# Tuning an antibody against 8-oxo-dGTP diphosphatase

The starting design is an antibody Fv with no reliably predicted position on its target, the 8-oxo-dGTP diphosphatase of Candidatus Nanohaloarchaea. Every structure here is computed, and every verdict on binding comes from a predicted score, not a measurement.

Target sequence: MEYKGEVALGIIRNQGKYLIMIRSNSNSSSGKWAFLGGKIKDQETPNEAVKREIKEETNLDAEILGSGESYQDKGELGSWKMHPFLLKAKSRNVRMNQEHDRHRWIHLDELSELDTLGDTKAPQKMDLI

Starting design: VH: QVQLQESGPGLVKPSETLSLTCTVSGFTLNFPFVHWVRQAPGKGLEWLGVITTFGTTFYNTPFTSRLTISVDTSKNQFSLKLSSVTAADTAVYYCARQKANALLHWGQGTLVTVSS VL: EIVLTQSPDFQSVTPKEKVTITCRASQSVDNILHWYQQKPDQSPKLLIKHAKKLLSGIPSRFSGSGSGTDFTLTINSLEAEDAATYYCQQFFFDIPTFGQGTKLEIK

Antibody residues carry H: for the heavy chain or L: for the light chain, while target residues have no prefix. Numbering runs sequentially along each chain.

## 1. H:F58W

What happens when phenylalanine H:F58, in CDR-H2, becomes tryptophan?

Result: The mutant scores above the starting design. The antibody now takes a defined position, with H:W58 against L65 and K88. The broader ring plausibly covers more of the leucine and the lysine's hydrocarbon stem. This becomes the best design so far.

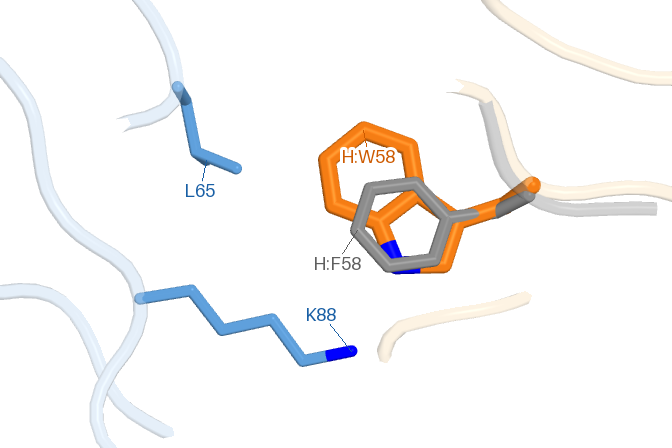
H:F58W beside L65 and K88, with the old side chain gray, the new one orange and target residues blue. These views use one predicted model apiece and draw its polar contacts as dashes; the text counts only contacts that most of the models share.

## 2. H:P32W and H:N101V

How does the design fare with tryptophan for proline in CDR-H1 and valine for asparagine in CDR-H3?

Result: It is far inferior by the score, and both swaps are dropped. Beforehand, H:P32 rests on M126 and H:N101 hydrogen-bonds to Y18; afterwards, the antibody cannot be placed reliably. Either added bulk or the lost polar group could be responsible.

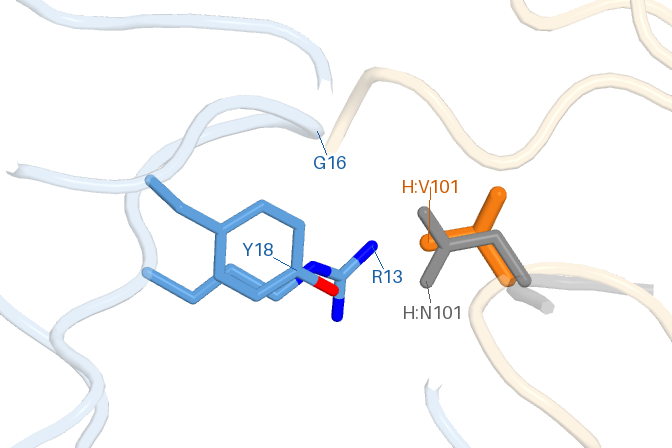
H:N101V, laid onto the earlier design's pose, near R13, G16 and Y18.

## 3. H:K99P

What does proline do in place of this CDR-H3 lysine?

Result: The swap is predicted to be very harmful and is discarded. H:K99 only grazes D127 and I129, yet the mutant has no dependable pose. Such light contacts explain little, but proline may distort the loop by restricting its backbone.

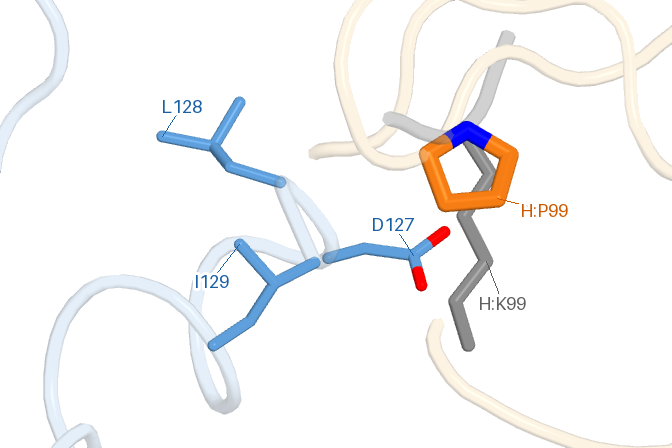
H:K99P with D127, L128 and I129.

## 4. H:N30K and L:N31D

What if asparagines in CDR-H1 and CDR-L1 become lysine and aspartate, respectively?

Result: The mutant is superior by the score, and both swaps carry forward. L:D31 turns a faint contact with H107 into a hydrogen bond, as suits a carboxylate. H:N30 brushes S67, G68, E69 and K125, whereas H:K30 has no stable partner here.

Elsewhere, H:K99 settles against I129 and hydrogen-bonds to its backbone, and the backbone bond of H:A100 moves from D127 to L128. L:F91 loses a backbone hydrogen bond to R13, and L:F93 leaves Q15. Neither swap can be credited alone.

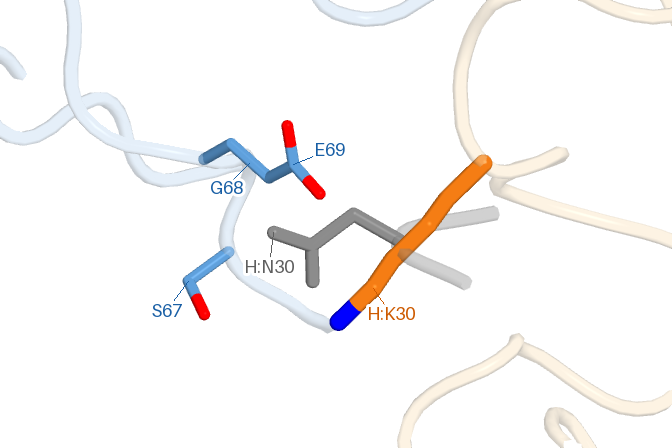
H:N30K near S67, G68 and E69.

## 5. H:K99R

How does arginine compare with lysine at this CDR-H3 position?

Result: It scores about level with the best design so far, so lysine stays. Both lie against I129 and bond to its backbone, but arginine lacks the lysine's salt bridge to D127. Positive charge and the I129 contacts may be enough here.

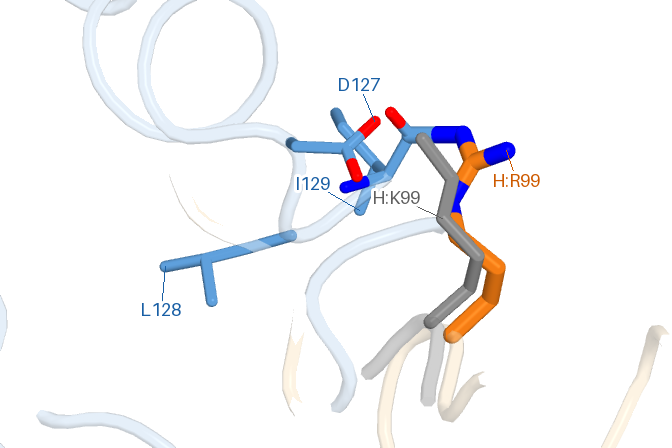
H:K99R beside D127, L128 and I129.

## 6. H:P32H and L:F92Q

What follows from histidine for the CDR-H1 proline and glutamine for a CDR-L3 phenylalanine?

Result: The mutant scores far below the best design so far and is set aside. Before the swaps, H:P32 lightly meets D127 and L:F92 leans on Q15; after them, the antibody's placement is uncertain. The loss could reflect altered loop shape, the missing phenyl ring, or both.

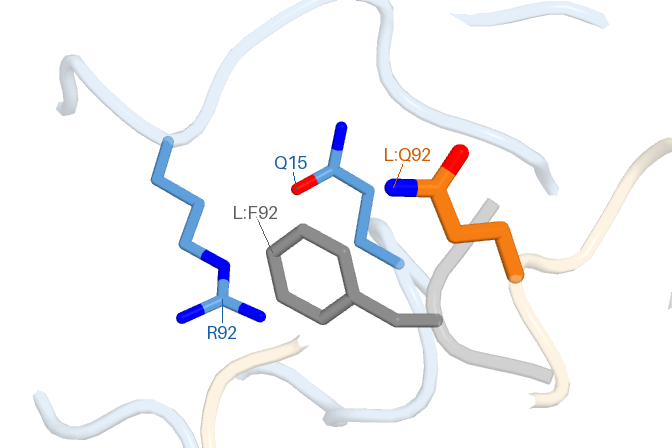
L:F92Q with Q15 and R92.

## 7. L:F92Y

What does tyrosine do at the same CDR-L3 position?

Result: The swap is predicted to be harmless, with no real gain, and is not kept. The ring still lies against Q15 and the tyrosine adds a hydrogen bond to it, which may merely replace one with water.

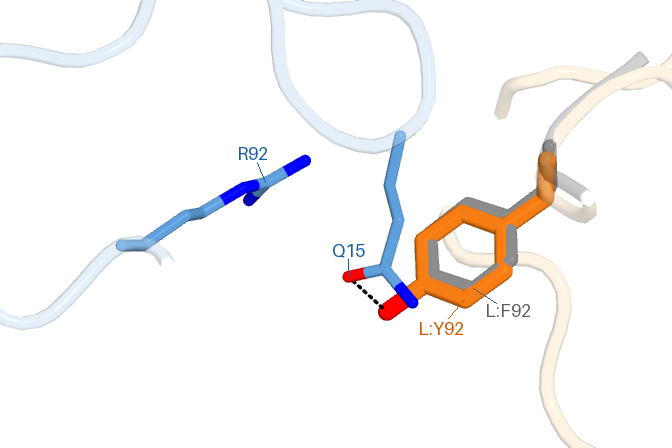
L:F92Y near Q15 and R92.

## 8. H:F31L and H:A100N

What comes of leucine for phenylalanine in CDR-H1, together with asparagine for alanine in CDR-H3?

Result: The pair is predicted to be helpful and joins the best design so far. Where H:F31 skims D127, H:L31 nestles against G66 and L86, a nonpolar setting suited to leucine. H:N100 keeps the backbone bond to L128 and adds a hydrogen bond to D109, which alanine's methyl group cannot offer. Either swap could supply the gain.

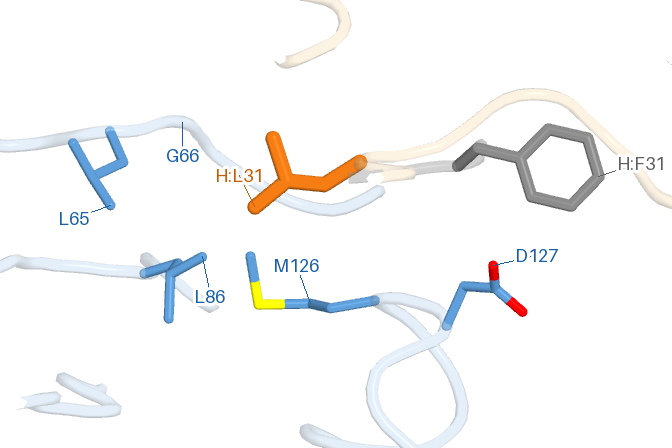
H:F31L among L65, G66, L86, M126 and D127.

## 9. L:F91S

What happens when this CDR-L3 phenylalanine shrinks to serine?

Result: The mutant scores above the best design so far and replaces it. Old and new residues alike make only glancing contact with R13, so the contacts do not explain the improvement.

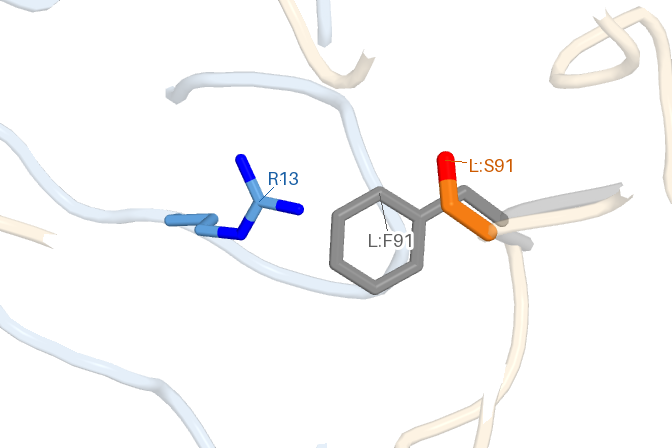
L:F91S beside R13.

## 10. H:R97L and H:K99D

How does CDR-H3 respond to leucine for arginine and aspartate for lysine?

Result: By the score the mutant is far inferior, and neither swap stays. Both original residues form salt bridges with D127, and H:K99 also holds I129; neither replacement keeps a consistent target contact. The hydrogen bonds from H:T52 to L65 and H:N100 to L128 also vanish.

New contacts, H:K30 against D127 and a salt bridge from L:K53 to D109, do not compensate. The acidic D127 probably favors positive partners in this loop.

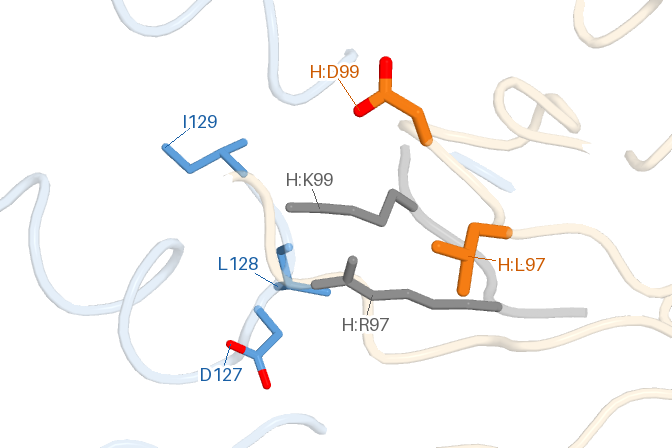
H:R97L and H:K99D with D127, L128 and I129.

## 11. H:F54Y and L:I32Y

What do tyrosines in CDR-H2 and CDR-L1 do together?

Result: They are predicted to be very harmful and are dropped. H:F54 originally spans I64, L65, G66 and S67, while L:I32 sits against G16. With the tyrosines, no trustworthy pose emerges. Either snug site might lack room for a larger, more polar side chain.

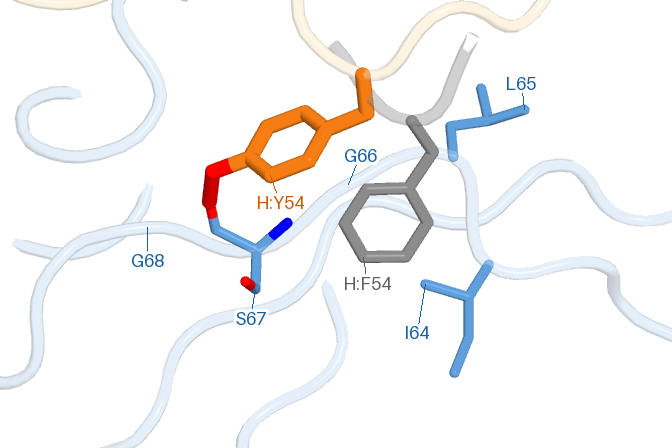
H:F54Y along I64, L65, G66, S67 and G68.

## 12. H:K99R

How does arginine fare in CDR-H3 now that its neighbor is H:N100?

Result: The score is essentially unchanged, and lysine remains. This time arginine reproduces the D127 salt bridge and the I129 contacts, and also presses against D127. The two positive side chains appear interchangeable.

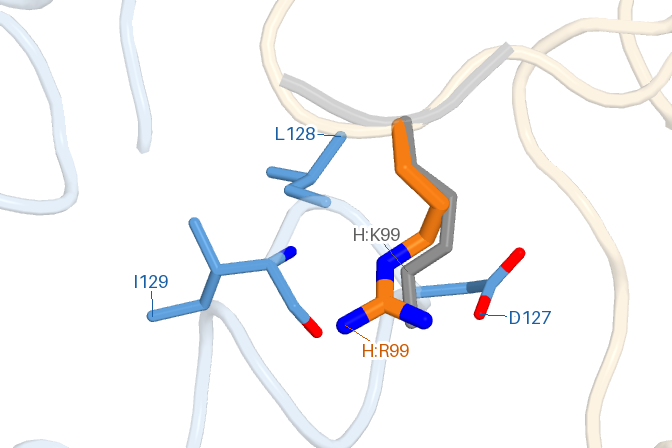
H:K99R near D127, L128 and I129.

## 13. L:F92Y

What does tyrosine do in CDR-L3 with L:S91 next door?

Result: The mutant scores on a par with the best design so far, which keeps phenylalanine. Tyrosine retains the Q15 contact and hydrogen-bonds to it, and L:K53 gains a salt bridge to D109. Extra polar contacts need not improve predicted binding.

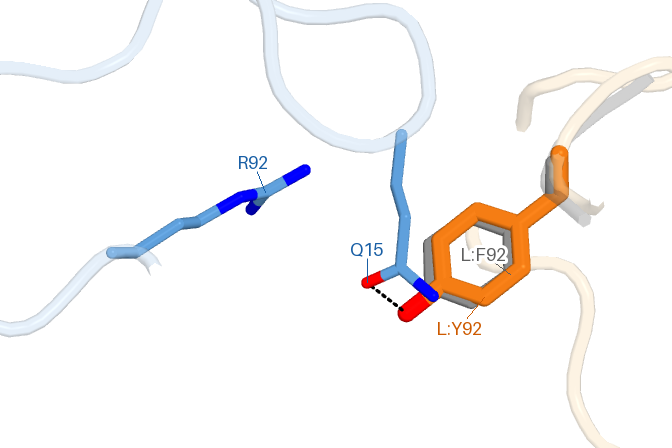
L:F92Y beside Q15 and R92.

## 14. H:N101H

What if this CDR-H3 asparagine becomes histidine?

Result: The mutant scores far below the best design so far, so asparagine stays. H:N101 rests on G16 and hydrogen-bonds to R13 and the G16 backbone. Histidine touches R13, G16 and Y18 but makes neither bond. Meanwhile, H:P32 loses its fit against D127 and L128, as does H:F54 against I64. The compact amide seems to offer a bonding geometry that the ring cannot match.

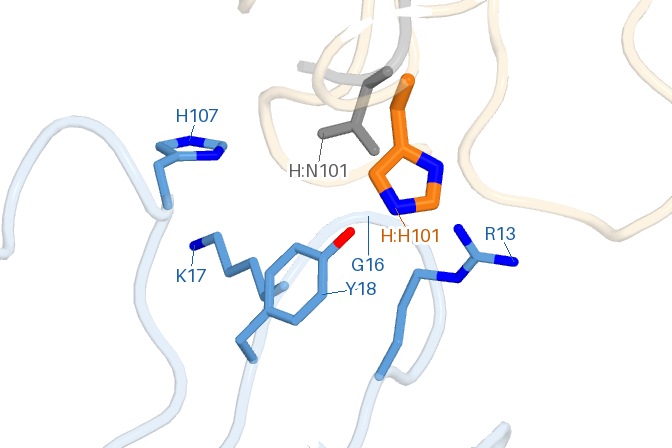
H:N101H among R13, G16, K17, Y18 and H107.

## 15. H:Q98S and H:K99I

What is the effect of serine and isoleucine in place of the adjacent CDR-H3 glutamine and lysine?

Result: The pair is predicted to be strongly harmful and is not adopted. Serine loses the glutamine's faint contacts with R13 and D127. Isoleucine still meets I129, but without the backbone hydrogen bond or the D127 salt bridge. H:F54 also leaves I64, and H:N100 releases D109, which pairs with L:K53. The missing charge is a likely cause, though the serine may contribute.

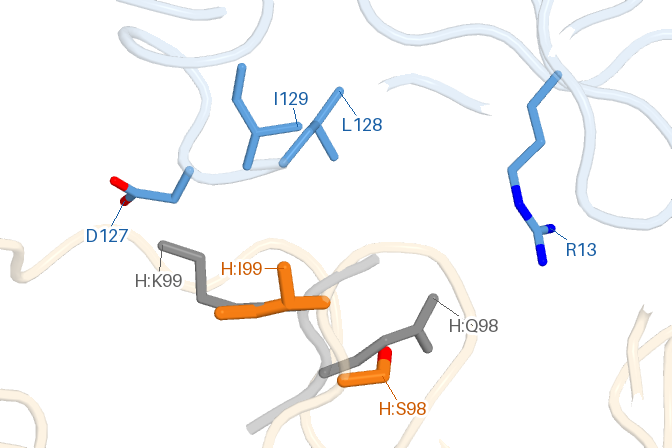
H:Q98S and H:K99I with R13, D127, L128 and I129.

## 16. H:T53M and L:I32Y

What happens with methionine for threonine in CDR-H2 and tyrosine for isoleucine in CDR-L1?

Result: The mutant is far inferior by the score and is discarded. Beforehand, H:T53 just reaches L65 and G66, and L:I32 lies on G16; afterwards, the pose is unresolved. Both mutants containing L:I32Y fare badly, suggesting crowding near G16, but that swap is never tested alone.

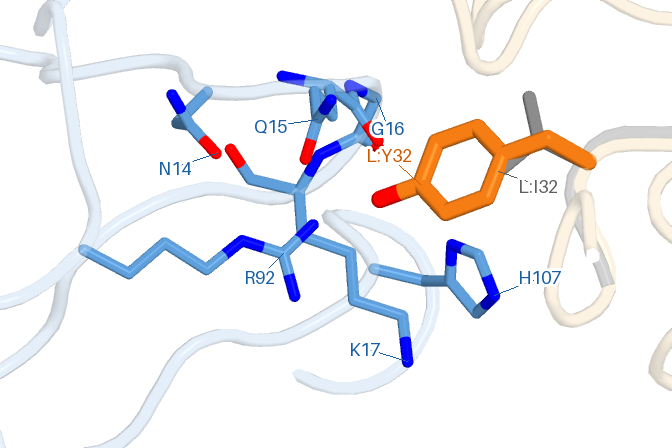
L:I32Y, laid onto the earlier design's pose, near Q15, G16, K17 and H107.

## What does this target want from a binder?

The overall best is mutant 9, which carries H:N30K, H:F31L, H:F58W, H:A100N, L:N31D and L:F91S. It scores far above the start and has a confidently predicted interface.

Final design: VH: QVQLQESGPGLVKPSETLSLTCTVSGFTLKLPFVHWVRQAPGKGLEWLGVITTFGTTWYNTPFTSRLTISVDTSKNQFSLKLSSVTAADTAVYYCARQKNNALLHWGQGTLVTVSS VL: EIVLTQSPDFQSVTPKEKVTITCRASQSVDDILHWYQQKPDQSPKLLIKHAKKLLSGIPSRFSGSGSGTDFTLTINSLEAEDAATYYCQQSFFDIPTFGQGTKLEIK

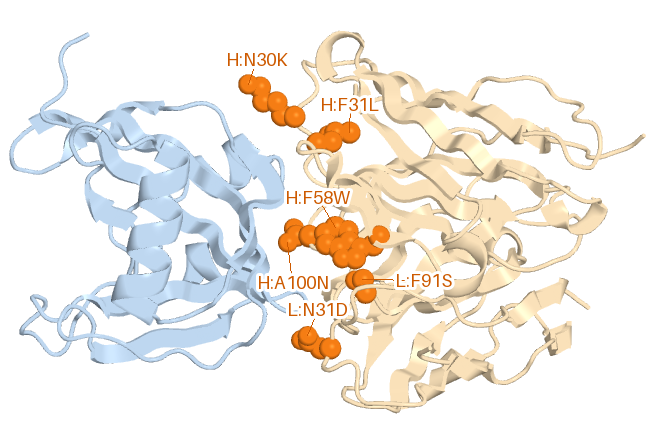
The whole final complex, with the target pale blue, the binder pale orange and side chains that differ from the start as orange spheres.

The predictions favor aromatic cover around L65, supplied by H:F33, H:F54 and H:W58, with H:T52 bonding to the target backbone. In CDR-H3 they favor positive charge facing D127: H:R97, and either lysine or arginine at H:K99. Asparagines suit the neighboring sites, with H:N100 bonding to D109 and L128, and H:N101 to R13 and G16.

Around this core, the final model pairs opposite charges: H:K30 with E69, L:D30 with K17, framework residue L:K49 with D109, and L:D94 with K88. L:D31 and L:H50 meet H107. Phenylalanine or tyrosine serves at L:F92 against Q15, while serine is preferred to phenylalanine at L:S91.

The predictions argue against proline at H:K99 and histidine at H:N101. On the less certain evidence of paired swaps, they also discourage stripping positive charge from CDR-H3 or placing bulky rings at H:P32 and L:I32.